User: The target is the ribosomal-protein-alanine acetyltransferase RimI from Thermosynechococcus: MGQLELRRPTIKDLDSIVQLDQVCLGGFWSHQGYARELENSHHTLLVVATLDQVWGCGVSWGIADELHLVLLMVHPQCRRQGLAGLLLCRLLQLGHQGGDRQWATLEVRASNEAAQRLYQHFGFELVGRRPHYYDNPPEDALILWRNHLNTPETGQELQQHWQHWRSRVEAQGWSLSDCT
The starting design is a 94-residue minibinder: SSEEDRRRARELYAPLEEATARAKVRVQAFLARYPGSNSPAARQGRRLLRSLEEIETALDYFPLAPARMLATVEDPVRIFNKVMEQSDELIRAN

Computed backbone of the complex, before any changes:
Amino acid sequence: MGQLELRRPTIKDLDSIVQLDQVCLGGFWSHQGYARELENSHHTLLVVATLDQVWGCGVSWGIADELHLVLLMVHPQCRRQGLAGLLLCRLLQLGHQGGDRQWATLEVRASNEAAQRLYQHFGFELVGRRPHYYDNPPEDALILWRNHLNTPETGQELQQHWQHWRSRVEAQGWSLSDCT
Amino acid sequence: SSEEDRRRARELYAPLEEATARAKVRVQAFLARYPGSNSPAARQGRRLLRSLEEIETALDYFPLAPARMLATVEDPVRIFNKVMEQSDELIRAN
């Protein structure tokens, strides 16, 4: 394990992010799609990366009083090392700042029990289901929401999560730099 | 994704794009009455303007999204209705 950075990507990272998307999601967004995310001041794009490769990526959109977690992906070779929790925690912390986002929302495959457990640990609750939302293979999405994102109590909760997930990542042998 | 998906999204969102543009003009006019103010009403007006800009960004982006994101078309409408209600109340009360 080497040096790992949690940071915002630059244009130089786009090819690696698109490769990660192909591996994890089968081509969810195009290169143009990710380039637009870099340029948008209302969106947040974060990566966990080594010098030469992006290993994880998360995207959130702020819209009024909601923070929508659009995607969260981790390279199969780096799964179960805490990278998803690290990315999720930082996205929620950034959405907590400023006090304007009351809600966090997301969709997840009904079969993705690991991701569902992760979201439940962060206080997300099942509120609905979208039939046949996903393709390849076709599958329902579960709709998860978290209230109270904008309270001081949530800020303290997220700091405890941050310390936990950072420790899990470093326990895998990563030297983590937080550049957010 | 497909040309048909993009056309469908555009048709579903076109009235909302127009309504959002009109709402921005109204909130901007309200804020012009309070230049430089940090009053609660002016602060809320600025938050509402930012929210309307965020809705515009989301509406621009959805036509480029995968088909699965078209199933969330109601999210921008729901959020817009909240923001519109808050904008109407702010303007009426001040």
How does it sit?

Reply: Structures and outcomes alike are computed here, not measured. The binder's helix 2 lies against target H42, H43 and G62 to A64. The following loop meets target W29 and R36, and helix 3 runs from target F28 and Y133 to D65 and E66. This is the first template, the running best on which each variant is built.

User: What do T72L and K82Y do?

Reply: Binder T72 rests against target R130 and Y133, while K82 forms salt bridges with target D65 and E66. Predicted binding is far weaker, and no reliable pose emerges. Losing the charge pairs may contribute, as may leucine's bulk.

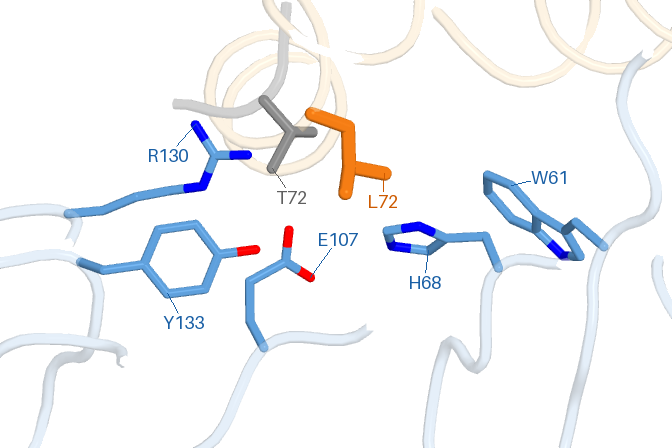
T72L overlaid on the template's pose near target R130 and Y133, with the old side chain gray, the new orange and target residues blue. Throughout, dashed lines are the polar contacts of just the one model drawn; a bond that most other predictions lack is treated as absent in the text.

User: And E54M with Y61F?

Reply: Binder E54 pairs with target R101 and hydrogen-bonds to the A64 backbone; Y61 touches target W29, R36, E37 and W61. This variant ranks far lower and cannot be placed with confidence. Methionine cannot replace glutamate's polar bonds, a plausible cause, though neither change is isolated.

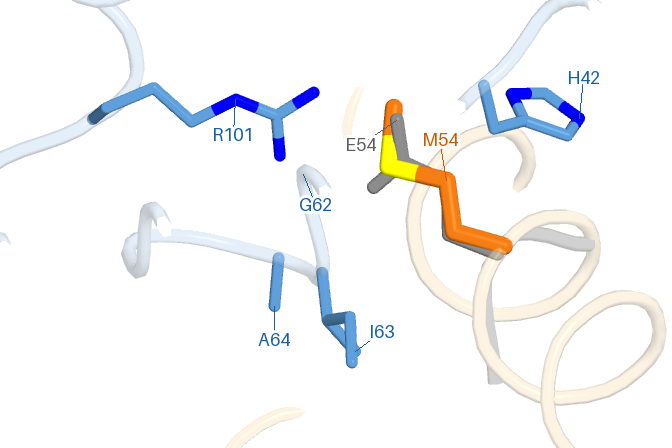
E54M overlaid on the template's pose near target H42, A64 and R101.

User: What about T57A and F62L?

Reply: Binder T57 leans on target H43, and F62 has no lasting contact. The pair is expected to enhance affinity and enters the template. A57 meets target H42 and binder A58 reaches target W61, although binder R50 loses its salt bridge to target D100. A smaller residue at 57 may let the helix settle closer.

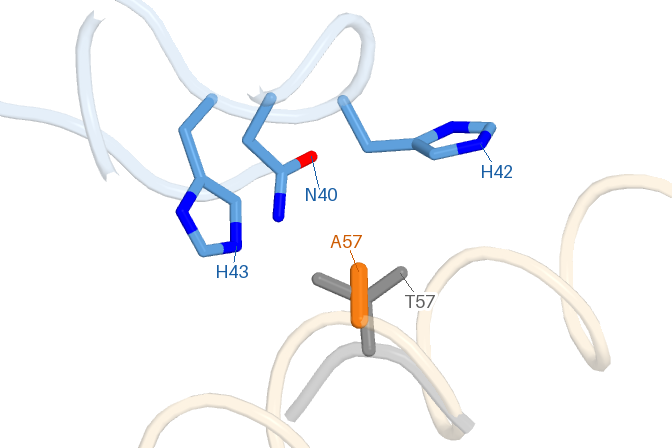
T57A beside target N40, H42 and H43.

User: How do R47K and E54D fare?

Reply: Binder R47 grazes target D100, while E54 bonds to target A64 and R101. The variant is expected to be a far weaker binder, with no dependable pose. Both charges are preserved, so aspartate's shorter reach is the likelier problem.

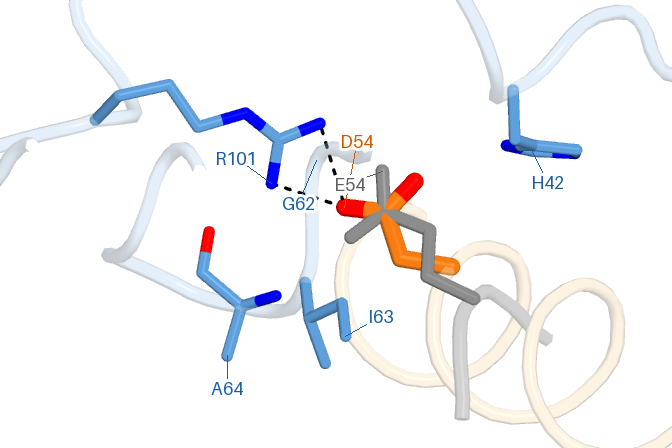
E54D with target H42, A64 and R101.

User: What happens with Y61S and S87I?

Reply: Binder Y61 lies against target R36, E37 and W61; S87 has no steady partner. Predicted binding is much stronger, and both changes carry forward. S61 hydrogen-bonds to target E37 and still touches W61, and binder R50 regains target D100. A small polar residue probably fits here better than a ring, though S87I is not assessed separately.

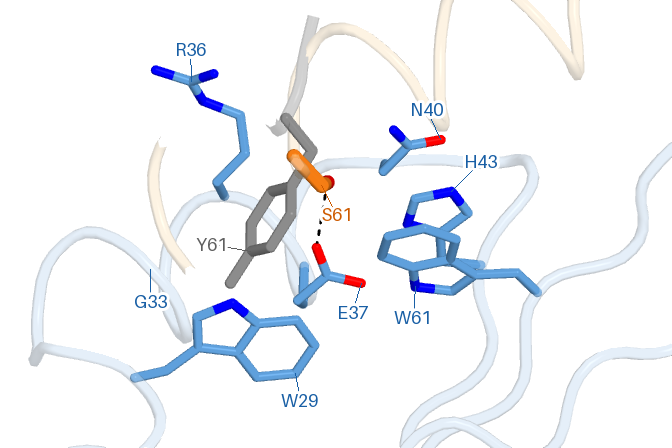
Y61S among target R36, E37 and W61.

User: And L64I with R68E?

Reply: Binder L64 touches target G33 and R36, its backbone bonding to W29; R68 lies against target F28, Y133 and Y134. This ranks far lower. I64 only brushes target W29 and S30, and E68 keeps just F28. Both sites loosen, perhaps because glutamate suits the aromatic patch poorly.

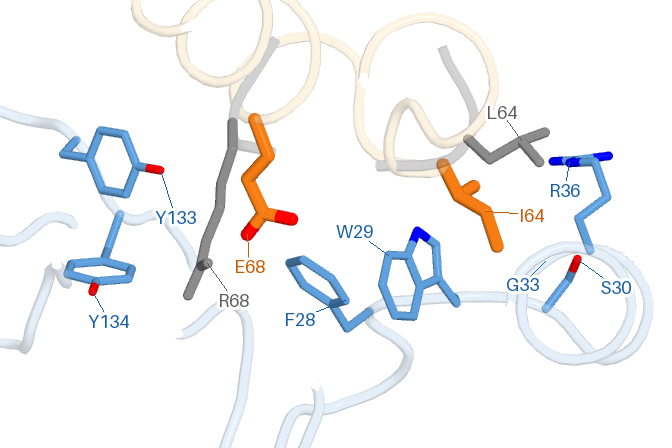
L64I and R68E with target F28, W29, Y133 and Y134.

User: What of A58S and I79N?

Reply: Binder A58 contacts target W61, and I79 contacts target I63 and E66. The changes are expected to reduce affinity sharply, leaving no trustworthy pose. Both put polar groups at nonpolar contacts, where shedding water may be costly.

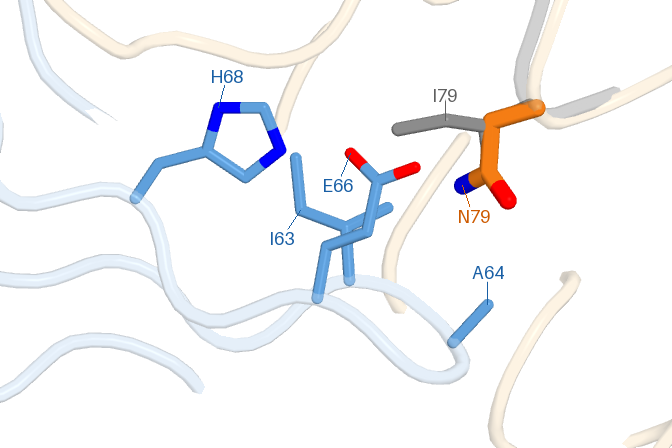
I79N overlaid on the template's pose near target I63 and E66.

User: How about L64I with P76L?

Reply: Binder L64 meets target W29, G33 and R36, while P76, in helix 3, makes no stable contact. The variant ranks higher and becomes the template. I64 nestles against target F28, W29 and S30, with a backbone-to-backbone hydrogen bond to F28. L76 reaches target I63, and the binder's S61 backbone bonds to target W29. Replacing proline plausibly steadies the helix while adding hydrophobic contact, but the loop may contribute too.

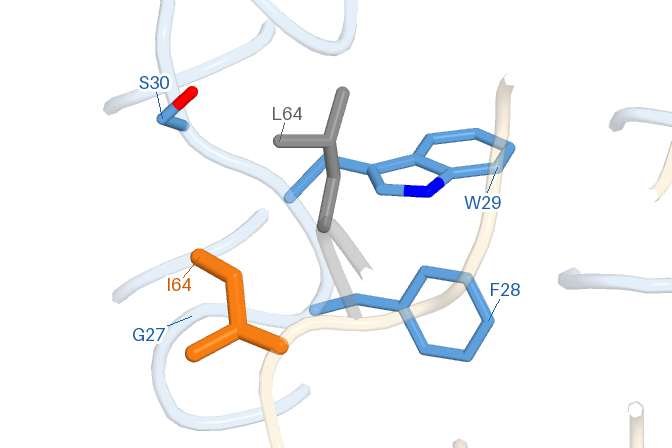
L64I near target F28, W29 and S30, with the earlier binder overlaid on the variant's pose.

User: What do I55F and A67Y do?

Reply: Binder I55 skims target I63, and A67 sits on target Y133. Predicted binding is weaker. F55 still only skims, while Y67 adds contact with target D135, so the contacts do not explain the decline.

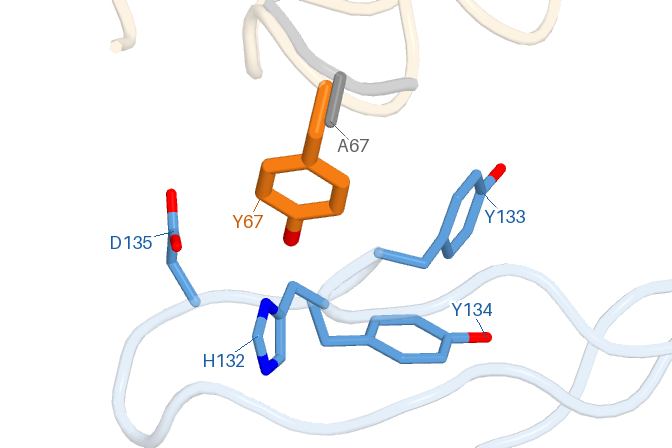
A67Y beside target Y133 and D135.

User: And E53L with A58S?

Reply: Binder E53 lightly touches target H42, and A58 rests on target W61. The ranking is about the same, so the template stays. L53 sits more fully against H42, and S58 keeps W61. Serine seems tolerated, pointing to I79N as the likelier cause of the earlier loss.

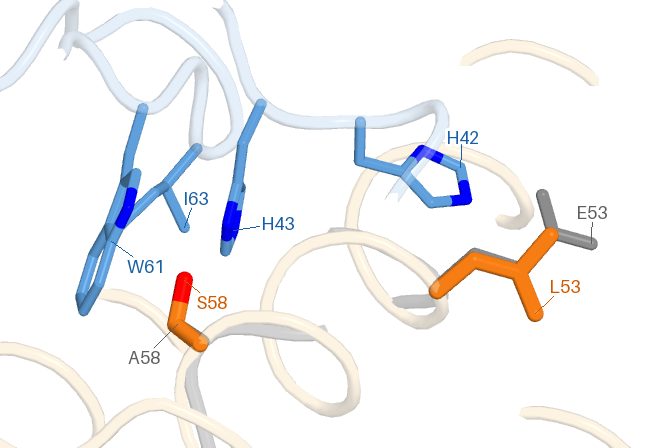
A58S and E53L with target H42 and W61.

User: What about R47K and A67S?

Reply: Binder R47 grazes target D100, and A67 touches target Y133. Predicted binding is essentially unchanged. K47 forms a salt bridge with D100, and S67 hydrogen-bonds to the Y133 backbone. Such bonds may merely replace those made with water.

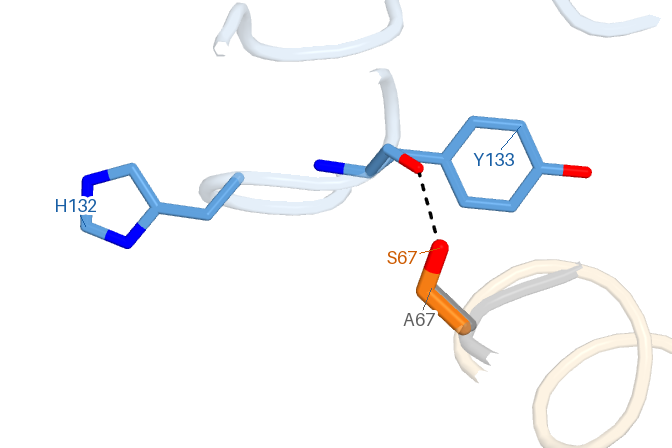
A67S beside target H132 and Y133.

User: How do S61K and R68M fare?

Reply: Binder S61 bonds to target W29 and E37, while R68 covers target F28, Y133 and Y134. This is expected to be a weaker binder. M68 keeps those aromatic partners, but K61 loses its hydrogen bonds and lies against target W29, R36 and W61. Binder A57 and T72 lose target H43 and W61 respectively, though R47 pairs with target D100. Lysine's bulk is the likelier cause.

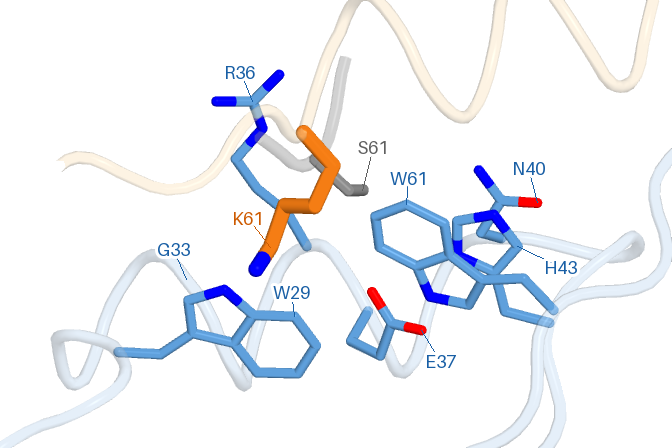
S61K among target W29, R36, E37 and W61.

User: And A58G with R68E?

Reply: Binder A58 meets target W61, and R68 the same aromatic patch. Together the changes are expected to reduce affinity. G58 hardly reaches W61, and E68 loses target Y134. Glycine may loosen the helix, and glutamate again appears a poor match for the rings.

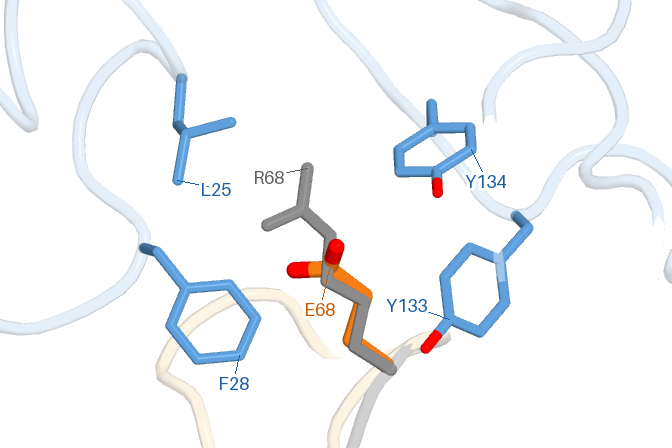
R68E with target F28, Y133 and Y134.

User: What happens with R47H and R68I?

Reply: Binder R47 brushes target D100, and R68 spans target F28, Y133 and Y134. The variant ranks about level with the template. H47 rests against D100, while I68 retains F28 and Y133, suggesting that contact with Y134 is dispensable.

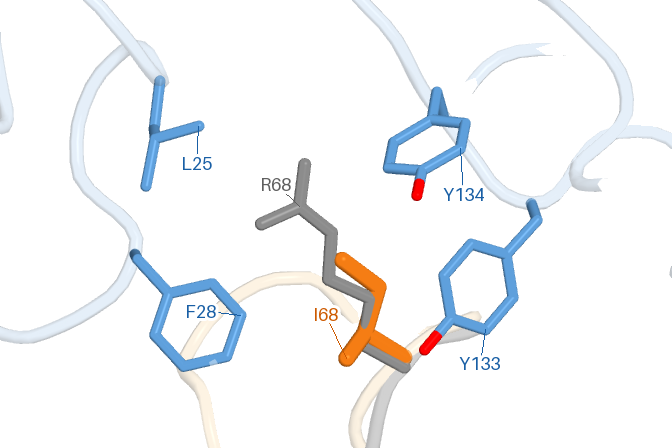
R68I with target F28, Y133 and Y134.

User: What of A57L and D60E?

Reply: Binder A57 touches target H42 and H43, and D60 just reaches target R36. Little change in affinity is expected. L57 contacts target N40 and H42, the E60 backbone bonds to R36, and binder R50 and E54 gain interactions with target H42. The added contacts bring no evident benefit.

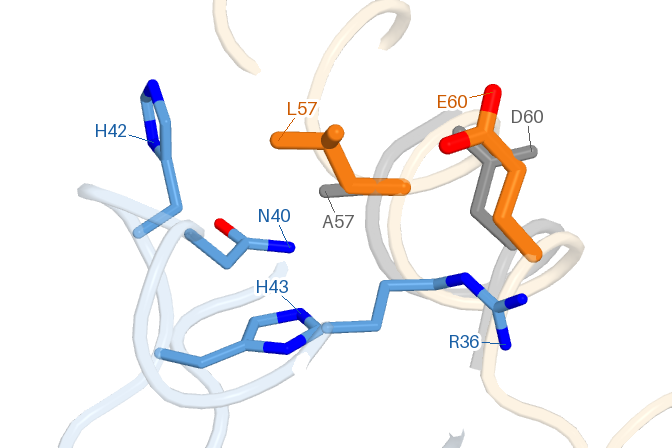
A57L and D60E near target R36, N40 and H42.

User: How about I64L and A67S?

Reply: Binder I64 lies along target F28, W29 and S30, and A67 against target Y133. Predicted binding holds steady. L64 loses S30 but keeps the backbone bond to F28, and S67 bonds to the Y133 backbone. The loop's placement probably matters more than the side chain's branching.

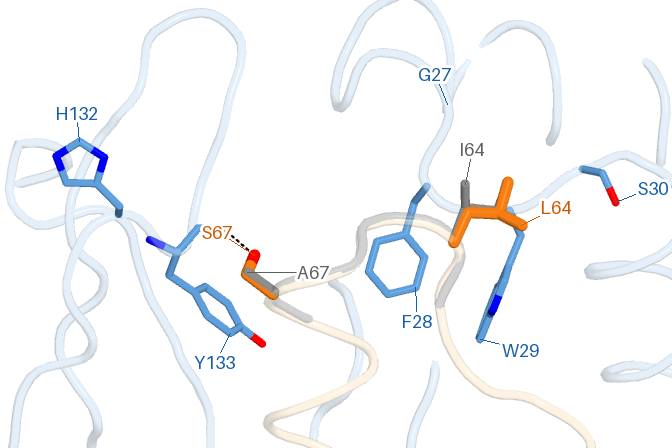
I64L and A67S with target F28, W29 and Y133.

User: And R47L with R68N?

Reply: Binder R47 skims target D100, and R68 contacts target F28, Y133 and Y134. This ranks about the same. L47 stays marginal, while N68 keeps only Y133 and hydrogen-bonds to it. That bond may offset the lost packing.

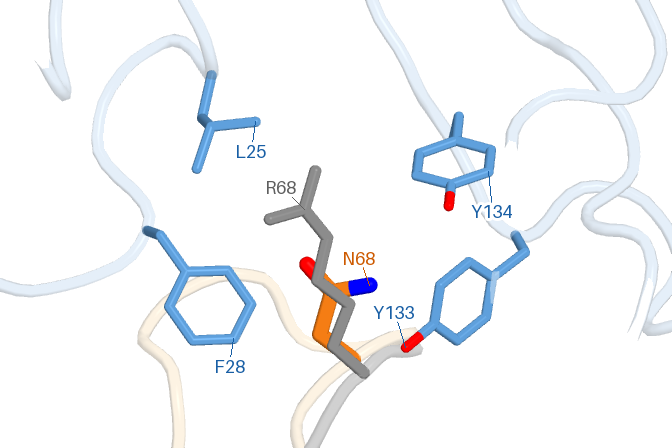
R68N with target F28, Y133 and Y134.

User: What do E54W and A65Y do?

Reply: Binder E54 fits against target H42, G62 and I63 and bonds to A64 and R101; A65 has no regular contact. Predicted binding is far weaker. W54 hydrogen-bonds to H42 but loses the A64 bond and the salt bridge. Y65 meets target F28, while binder I64 loses its backbone bond there. Either disruption could be responsible.

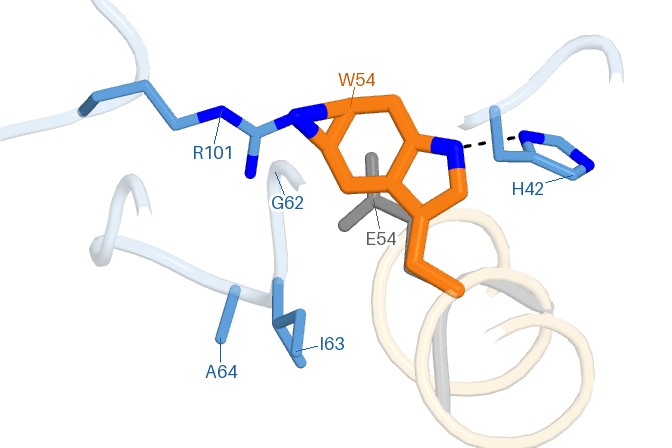
E54W among target H42, A64 and R101.

User: Which design ranks highest overall?

Reply: The template carrying T57A, Y61S, F62L, L64I, P76L and S87I, which has a confidently modelled interface and far stronger predicted binding than the start: SSEEDRRRARELYAPLEEATARAKVRVQAFLARYPGSNSPAARQGRRLLRSLEEIEAALDSLPIAPARMLATVEDLVRIFNKVMEQIDELIRAN

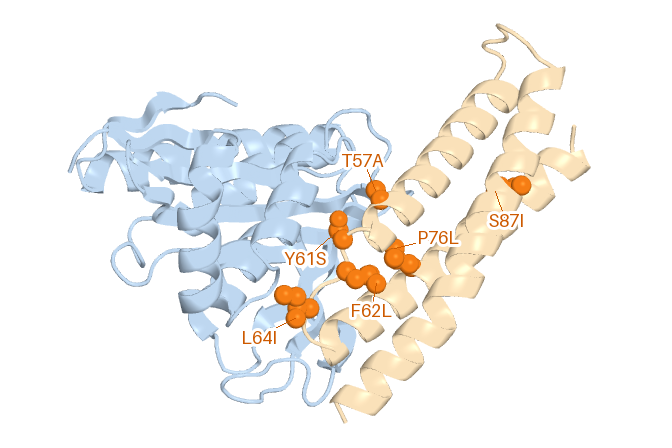
The whole final complex, with the target pale blue, the binder pale orange and side chains that differ from the start as orange spheres.

User: What does this target want from a binder?

Reply: The predictions favor glutamate at binder position 54, reaching target R101 and the A64 backbone, and a small polar residue at 61 facing target E37. They favor isoleucine or leucine at 64, with its backbone bonded to target F28, and hydrophobic residues at 76 and 79 against target I63. The best design also keeps salt bridges from binder D75 to target R130, R78 to target E66, and K82 to target D65 and E66.

Binder positions 47 and 57 look permissive, and 68 accepts arginine, isoleucine or asparagine against target Y133. The predictions disfavor replacing E54, bulk at 61 and glutamate at 68, and more tentatively glycine at 58, asparagine at 79 and losing the charge at 82. Because the changes come in pairs, each single-position preference remains an inference.